A tryptophan on a β-strand is the landmark of this site, with a helix bearing acidic and basic side chains running nearby. The target is a DUF503 domain-containing protein from Oceanospirillales, possibly just one domain of it, and the binder is a 123-residue nanobody. All structures here are computed, as is the direction of every binding change, and no measurement confirms them.

Target sequence: MTPTQHPNTSALLIVEFRLRLDGSQTTTERTQRLAPLLRHWGKLPHIAINETSAGLDTERAHCTIVILNNDAGAARKNADDILAWSERNLNAWIEDFQISTQ

Starting nanobody: QVQLVETGGGLVQAGGSLRLSCVASGGTSSILAMGWFRQAPGKERDFVAGIYWSDGRTYYQDSVKGRFTISRDNAKNTVYLQMNSLKPEDTAVYYCKAVLLPYFSSEDDFQVWGRGTLVTVSS

Computed backbone of the complex, before any changes:
Amino acid sequence: MTPTQHPNTSALLIVEFRLRLDGSQTTTERTQRLAPLLRHWGKLPHIAINETSAGLDTERAHCTIVILNNDAGAARKNADDILAWSERNLNAWIEDFQISTQ
Amino acid sequence: QVQLVETGGGLVQAGGSLRLSCVASGGTSSILAMGWFRQAPGKERDFVAGIYWSDGRTYYQDSVKGRFTISRDNAKNTVYLQMNSLKPEDTAVYYCKAVLLPYFSSEDDFQVWGRGTLVTVSS
């Protein structure tokens, strides 16, 4: 398998990450259910992550993740790692995942 | 690219049952998760059920809990949706979806959709 080729520049990925949080009853609980994700990944220098959930649906959460790395393959590997970590470590369903470049 | 083909849709009376199948082919080792969505006439496509490929954990929309069961057969790269106690409001085109790991995908599209299969529940 070959990662997508990019010009001779740094890779910037914007990841829109939508989760379904079974049993979440408040917007505070929705935010709390995401805290491990934000703490684990938000401390890394290549990654900025924030909850961007809108509205009152307590069972749907949204995160925006920005990954800056020196090549596209490395940036996509970061996205893979976040998805795999989320699967293992969050009690949540990954409902939607979108990547935007530059 | 991974391809998804749904089968099993049809016409059924309220209270009846149907089993949908979705066969995945292509680069299936990149699949993180698979699931079912449905689109009723005039409505947006909405989540029904999902299953993680690695350990088989399942998730359901509240309106289908206890009536629908998602399952998979690893050997056949197939996901099933057993739909019991069907109601007219379950009428929709049902779509299979796969979420792919970005690093191993040969394309920039990390979500794959099937063509859909129509389920009609008559009262």

Numbering runs sequentially along each chain and follows no antibody scheme. At the start, the nanobody's CDR2 loop and framework lie around that tryptophan, target Trp93, while CDR3 reaches along the helix to target Arg76. Each mutant carries one new nanobody mutation and is compared with the incumbent, the best design so far.

What does p.Tyr52Asn, a smaller polar side chain in CDR2, do?

Result: The mutant is a better predicted binder and becomes the incumbent. Tyr52 packs against target Glu87, Trp93 and Ile94 and hydrogen-bonds to the backbone of Ala92 and Ile94. Asn52 retains only the Glu87 contact and the Ala92 bond, but nanobody Met34 gains a backbone hydrogen bond to target Trp93, Phe37 packs against that tryptophan, and nanobody Asp55 no longer sits close to the like-charged target Glu87. Removing the ring may let the surfaces settle together.

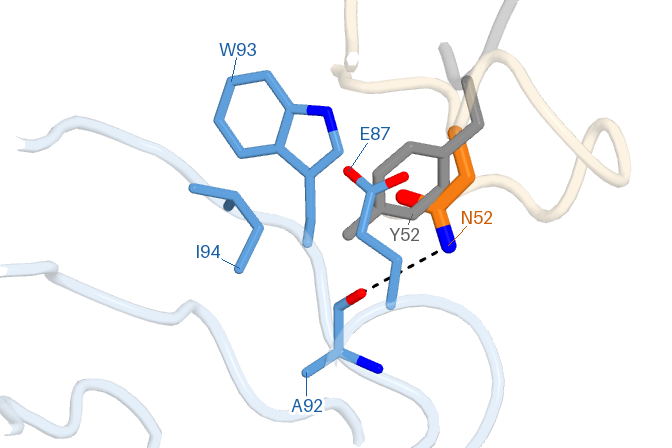
The p.Tyr52Asn mutation beside target Glu87, Ala92, Trp93 and Ile94, with the old side chain gray, the new one orange and target residues blue. Throughout, dashed lines are the polar contacts of just the one model drawn; the description keeps to bonds found in a majority of the models.

How does p.Leu32Thr fare in CDR1?

Result: It is predicted to be severely damaging. Leu32 rests against target Leu83 and Ile94, whereas the mutant finds no reliable binding position. Threonine is shorter and partly polar, so it probably covers this hydrophobic patch poorly.

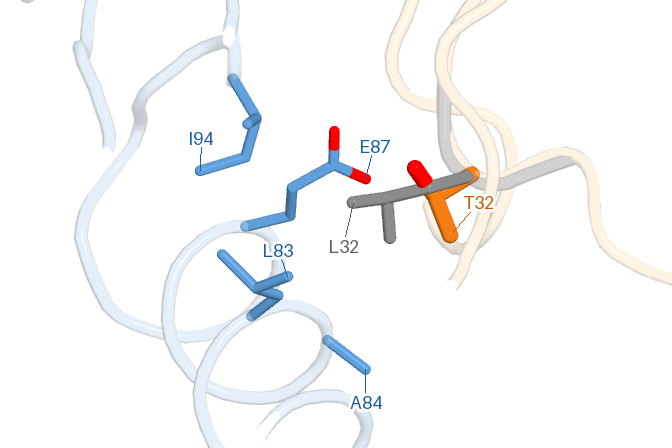
The p.Leu32Thr mutant overlaid on the incumbent's pose, near target Leu83, Ala84, Glu87 and Ile94.

In CDR3, what follows from p.Leu101Val?

Result: The modelled interaction gets much weaker. Leu101 lies against target Asp80, and with valine the complex cannot be placed with confidence. Both residues are hydrophobic, so shorter reach or branching next to the backbone is the likelier cause.

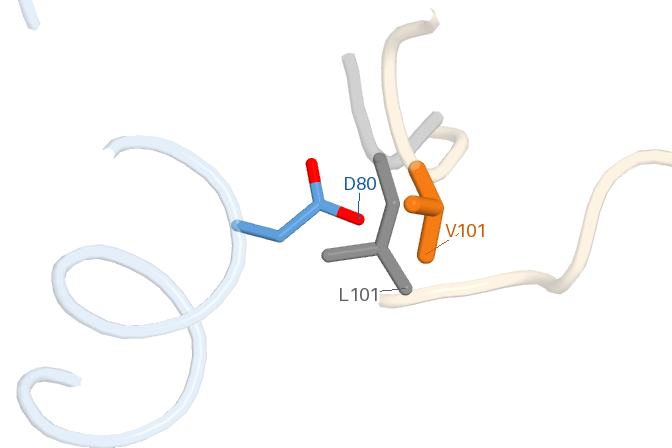
The p.Leu101Val mutant on the incumbent's pose, beside target Asp80.

What happens when p.Tyr59Asn puts an amide at the end of CDR2?

Result: The mutant is far inferior by the score. Tyr59 packs against target Asn91, Ala92 and Trp93, hydrogen-bonding to Asn91 and the Ala92 backbone. No dependable arrangement emerges with asparagine, which can form hydrogen bonds but presumably lacks the ring's length and surface.

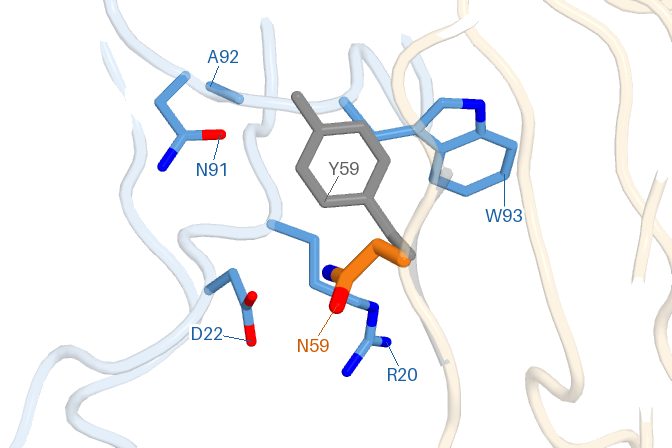
The p.Tyr59Asn mutant on the incumbent's pose, among target Arg20, Asp22, Asn91, Ala92 and Trp93.

And what of a negative charge at that position, p.Tyr59Asp?

Result: This too is a much poorer predicted binder. The tyrosine's contacts with target Asn91, Ala92 and Trp93 again give way to an uncertain complex. Nearby target Asp22 might repel aspartate, but the neutral amide also fails, so loss of the ring is the simpler explanation.

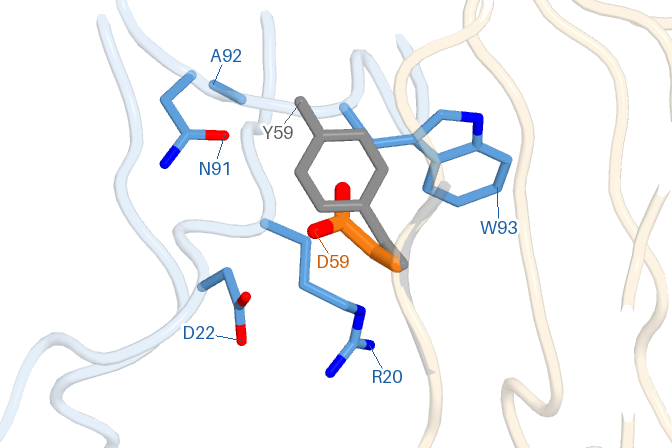
The p.Tyr59Asp mutant on the incumbent's pose, with target Arg20, Asp22, Asn91, Ala92 and Trp93.

What comes of adding a side chain in CDR2 with p.Gly50Thr?

Result: The mutation is predicted to be highly damaging. Gly50 only grazes target Trp93, and the threonine mutant has no convincing docked structure. Glycine's contribution may be the space it leaves for the tryptophan.

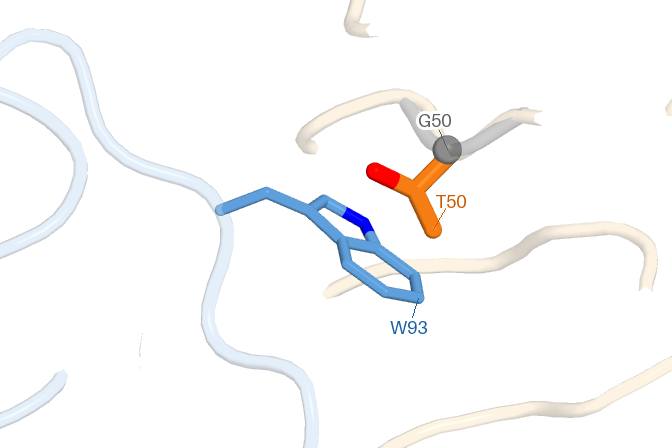
The p.Gly50Thr mutant on the incumbent's pose, next to target Trp93.

How does CDR1 respond to the hydrophobic p.Ser29Ile?

Result: The modelled interaction weakens sharply. Ser29 touches target Met1, at the very end of the chain, and isoleucine leaves the binding position unresolved. That single peripheral contact does not explain so large a change.

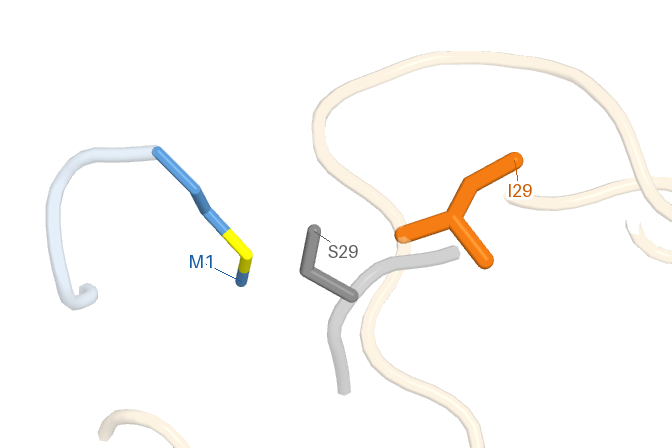
The p.Ser29Ile mutant on the incumbent's pose, beside target Met1.

What is the effect of p.Lys97Asn, which removes a charge at the base of CDR3?

Result: The mutant is a far poorer predicted binder. Lys97 hydrogen-bonds to the backbone of target Glu95, but no trustworthy complex is found with asparagine. A long, positive side chain plausibly suits the acidic stretch of target Glu95 and Asp96 better than a short, neutral one.

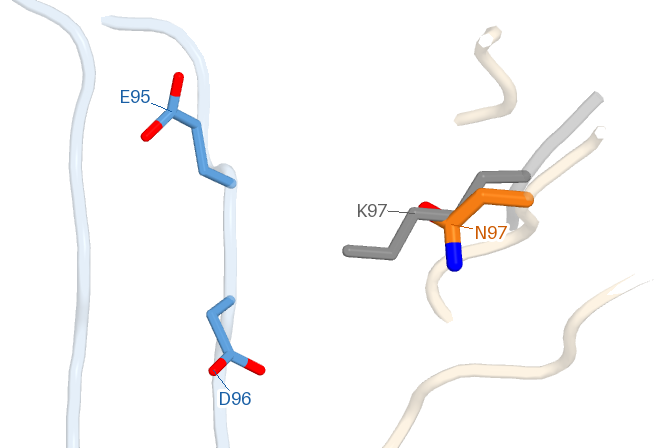
The p.Lys97Asn mutation near target Glu95 and Asp96.

Farther along CDR3, how does p.Tyr103Arg compare?

Result: It is greatly inferior by the score. Tyr103 packs against target Pro3, Gly73, Arg76 and Lys77, with backbone hydrogen bonds to His6 and Asp80. The arginine mutant has no reliable placement. It gives up the ring and would bring positive charge toward two basic target residues, either of which could matter.

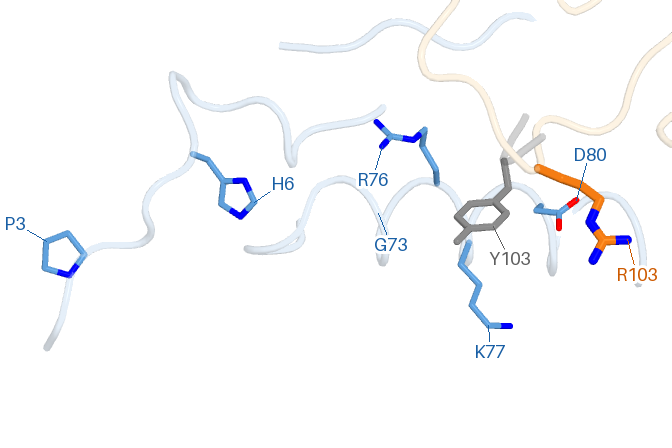
The p.Tyr103Arg mutation among target Pro3, His6, Gly73, Arg76, Lys77 and Asp80.

What does the opposite charge, p.Tyr103Asp, do there?

Result: It is predicted to be severely damaging as well. Aspartate might seem a partner for target Arg76 or Lys77, yet no credible complex replaces the tyrosine's packing. Since both charges fail, the position probably needs a broad, uncharged surface against the hydrocarbon stems of those side chains.

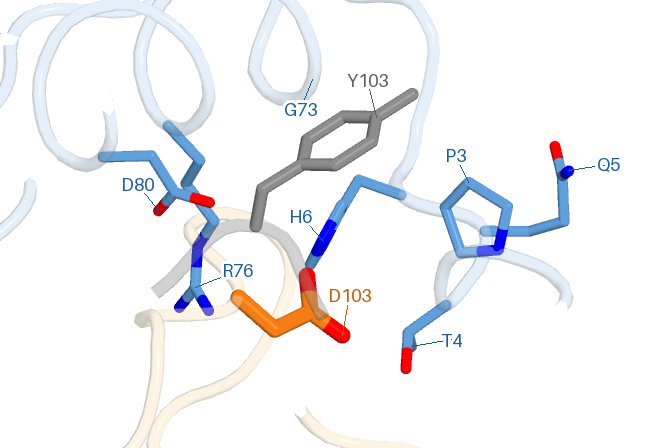
The p.Tyr103Asp mutant on the incumbent's pose, near target Pro3, His6, Gly73, Arg76 and Asp80.

What if p.Glu107Tyr introduces another ring into CDR3?

Result: The modelled interaction becomes much weaker. Glu107 makes only glancing contact with target Arg76, and the tyrosine mutant cannot be docked with any certainty. Added bulk or lost charge attraction could be responsible, but the contacts do not settle it.

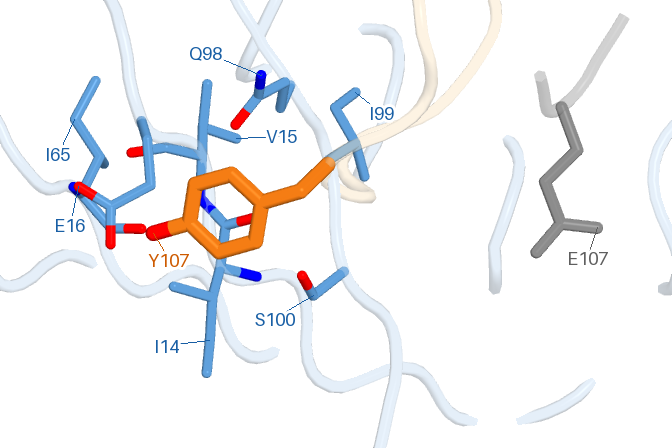
The p.Glu107Tyr mutant on the incumbent's pose, near target Ile14, Glu16, Gln98, Ile99 and Ser100.

How does a small addition in CDR1, p.Gly35Ser, turn out?

Result: The mutant is a much poorer predicted binder. Gly35 scarcely meets target Trp93, whereas Ser35 packs against it. Meanwhile, nanobody Met34 and Phe37 lose their contacts with that tryptophan, and Asn52 loses its bond to the target Ala92 backbone. The new side chain may wedge the surfaces apart, so an extra contact need not be a gain.

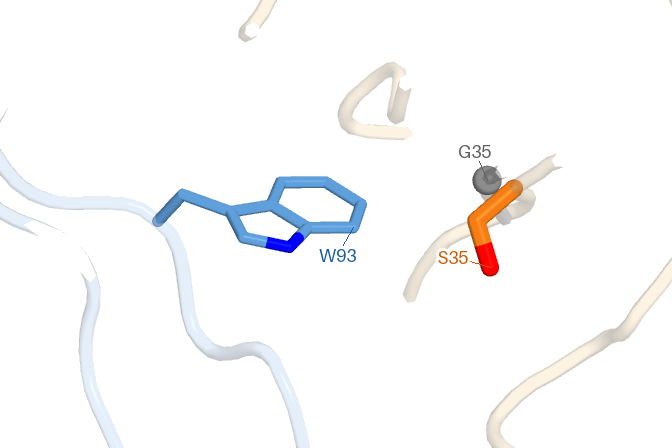
The p.Gly35Ser mutation beside target Trp93.

What does p.Asp55Ser, which neutralizes a CDR2 residue, bring?

Result: It is predicted to be highly advantageous, and the mutant takes over as incumbent, keeping Asn52. Asp55 has no persistent target contact, but Ser55 hydrogen-bonds to target Glu87, including through the backbone. Nanobody Ser54 adds a backbone bond to Glu87, although Ala33 stops packing against target Trp93. Replacing an acid with a hydroxyl probably lets the loop approach the glutamate without repulsion.

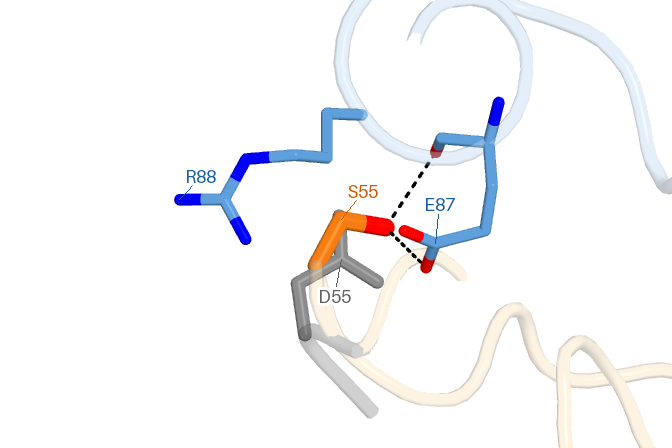
The p.Asp55Ser mutation beside target Glu87 and Arg88.

On this background, what does p.Gly50Leu do in CDR2?

Result: The mutant is far inferior by the score. Gly50 still just brushes target Trp93, and leucine yields no dependable complex. Polar threonine and hydrophobic leucine both fail, which suggests a lack of room whatever the chemistry.

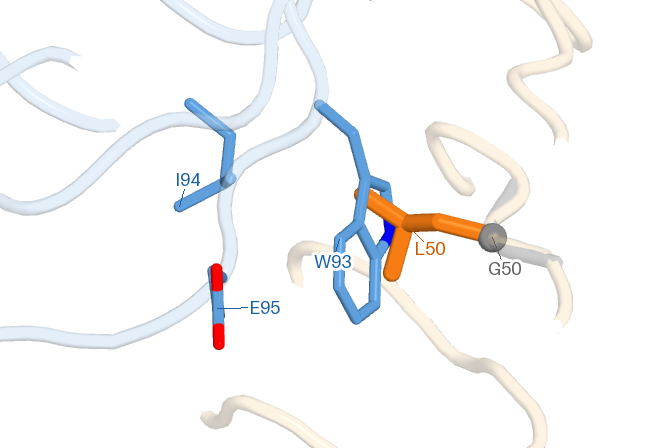
The p.Gly50Leu mutant on the incumbent's pose, near target Trp93, Ile94 and Glu95.

What follows from lengthening a CDR3 side chain with p.Val99Leu?

Result: The modelled interaction gets stronger, and this mutant is the new incumbent. Val99 touches only target Phe97, while Leu99 spans Ile94, Asp96 and Phe97. Nanobody Asn52 gains a bond to the target Glu87 backbone, and Tyr59 now packs against target Glu59. In exchange, nanobody Leu32 leaves target Ile94, and Met34 and Phe37 lose their contacts with Trp93. Fuller coverage of the strand seems to outweigh these losses.

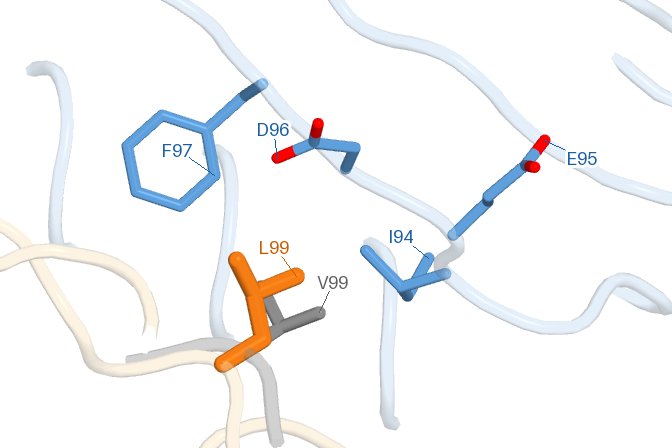
The p.Val99Leu mutation along target Ile94, Glu95, Asp96 and Phe97.

How does removing a CDR3 hydroxyl with p.Tyr103Phe compare?

Result: It is predicted to be tolerated, with about the same outcome, so the incumbent stays. Both rings pack against target Arg76, Lys77 and Asp80 and keep the backbone bond to Asp80. Nanobody Glu107 also gains a backbone bond to target Arg76. Set beside the two charged replacements, this suggests that the ring matters and its hydroxyl is dispensable.

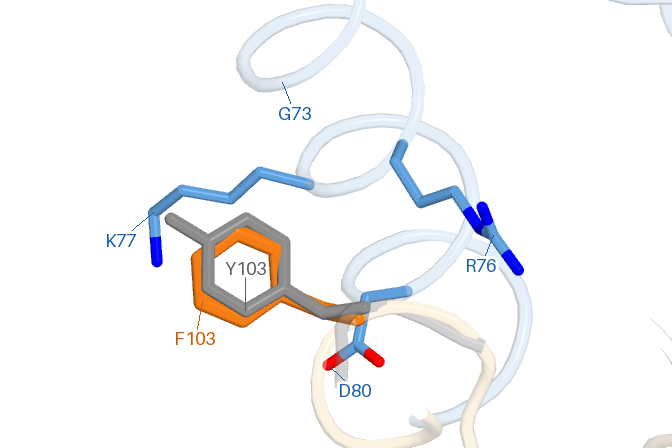
The p.Tyr103Phe mutation with target Gly73, Arg76, Lys77 and Asp80.

What about p.Ser54Val, a hydrophobic replacement in CDR2?

Result: The mutant is an essentially equal predicted binder and is not carried forward. Like serine, valine packs against target Arg88 and forms a backbone hydrogen bond to Glu87. That bond needs no side-chain hydroxyl, which probably explains the tolerance.

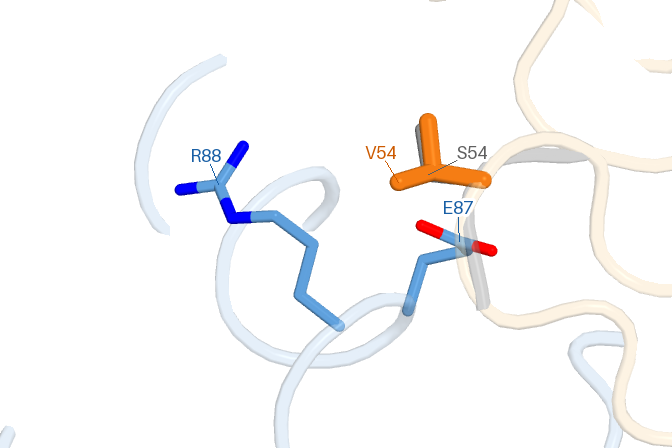
The p.Ser54Val mutation beside target Glu87 and Arg88.

What happens when p.Arg57Leu takes a positive charge out of CDR2?

Result: The modelled interaction is about unchanged, and the incumbent keeps Arg57. The arginine hydrogen-bonds to target Asn91 and the Leu90 backbone, and packs against Asn91 and Ala92. Leucine drops those bonds but extends the packing to target Trp93. Nanobody Glu107 gains a backbone bond to target Arg76, while Tyr59 and Pro102 lose contact with target Glu59 and Ala79, respectively. The gains and losses appear to cancel.

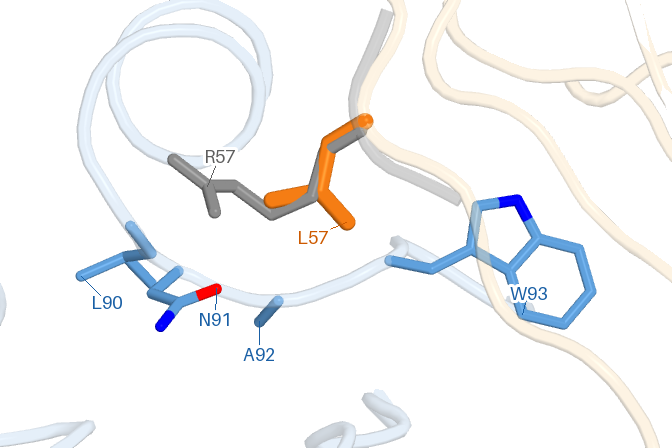
The p.Arg57Leu mutation near target Leu90, Asn91, Ala92 and Trp93.

The best design overall is p.Tyr52Asn/p.Asp55Ser/p.Val99Leu, a far better predicted binder than the starting nanobody, with a confidently modelled interface.

Final nanobody: QVQLVETGGGLVQAGGSLRLSCVASGGTSSILAMGWFRQAPGKERDFVAGINWSSGRTYYQDSVKGRFTISRDNAKNTVYLQMNSLKPEDTAVYYCKALLLPYFSSEDDFQVWGRGTLVTVSS

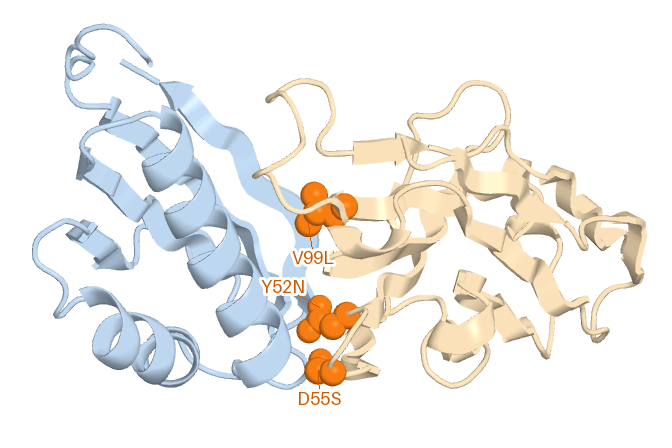
The whole final complex, with the target pale blue, the nanobody pale orange and the side chains that differ from the start as orange spheres.

So what does this target want from a binder? Around target Trp93, the predictions favor room at nanobody positions 35 and 50, both glycine, and an aromatic ring at 59. Near target Glu87, they favor compact, neutral hydrogen-bonding residues, Asn52 and Ser55, with the CDR2 backbone supplying further bonds. Position 54 accepts serine or valine, and 57 accepts arginine or leucine.

Along the helix and strand, the predictions favor leucine's reach: nanobody Leu32 against target Leu83, Leu99 across Ile94 to Phe97, and Leu101 against Asp80. Nanobody Lys97 suits the acidic strand at target Glu95, and position 103 needs a ring, tyrosine or phenylalanine, over target Arg76 and Lys77. Nanobody Phe47, Pro102 and Phe110 also pack into the interface, though none is tested by mutation.

The predictions argue against filling either glycine position, shortening the leucines or Lys97, trading the ring at 59 for a small polar group, keeping an acid at 55, or putting either charge at 103. Isoleucine at 29 and tyrosine at 107 are also disfavored, for reasons the contacts leave open.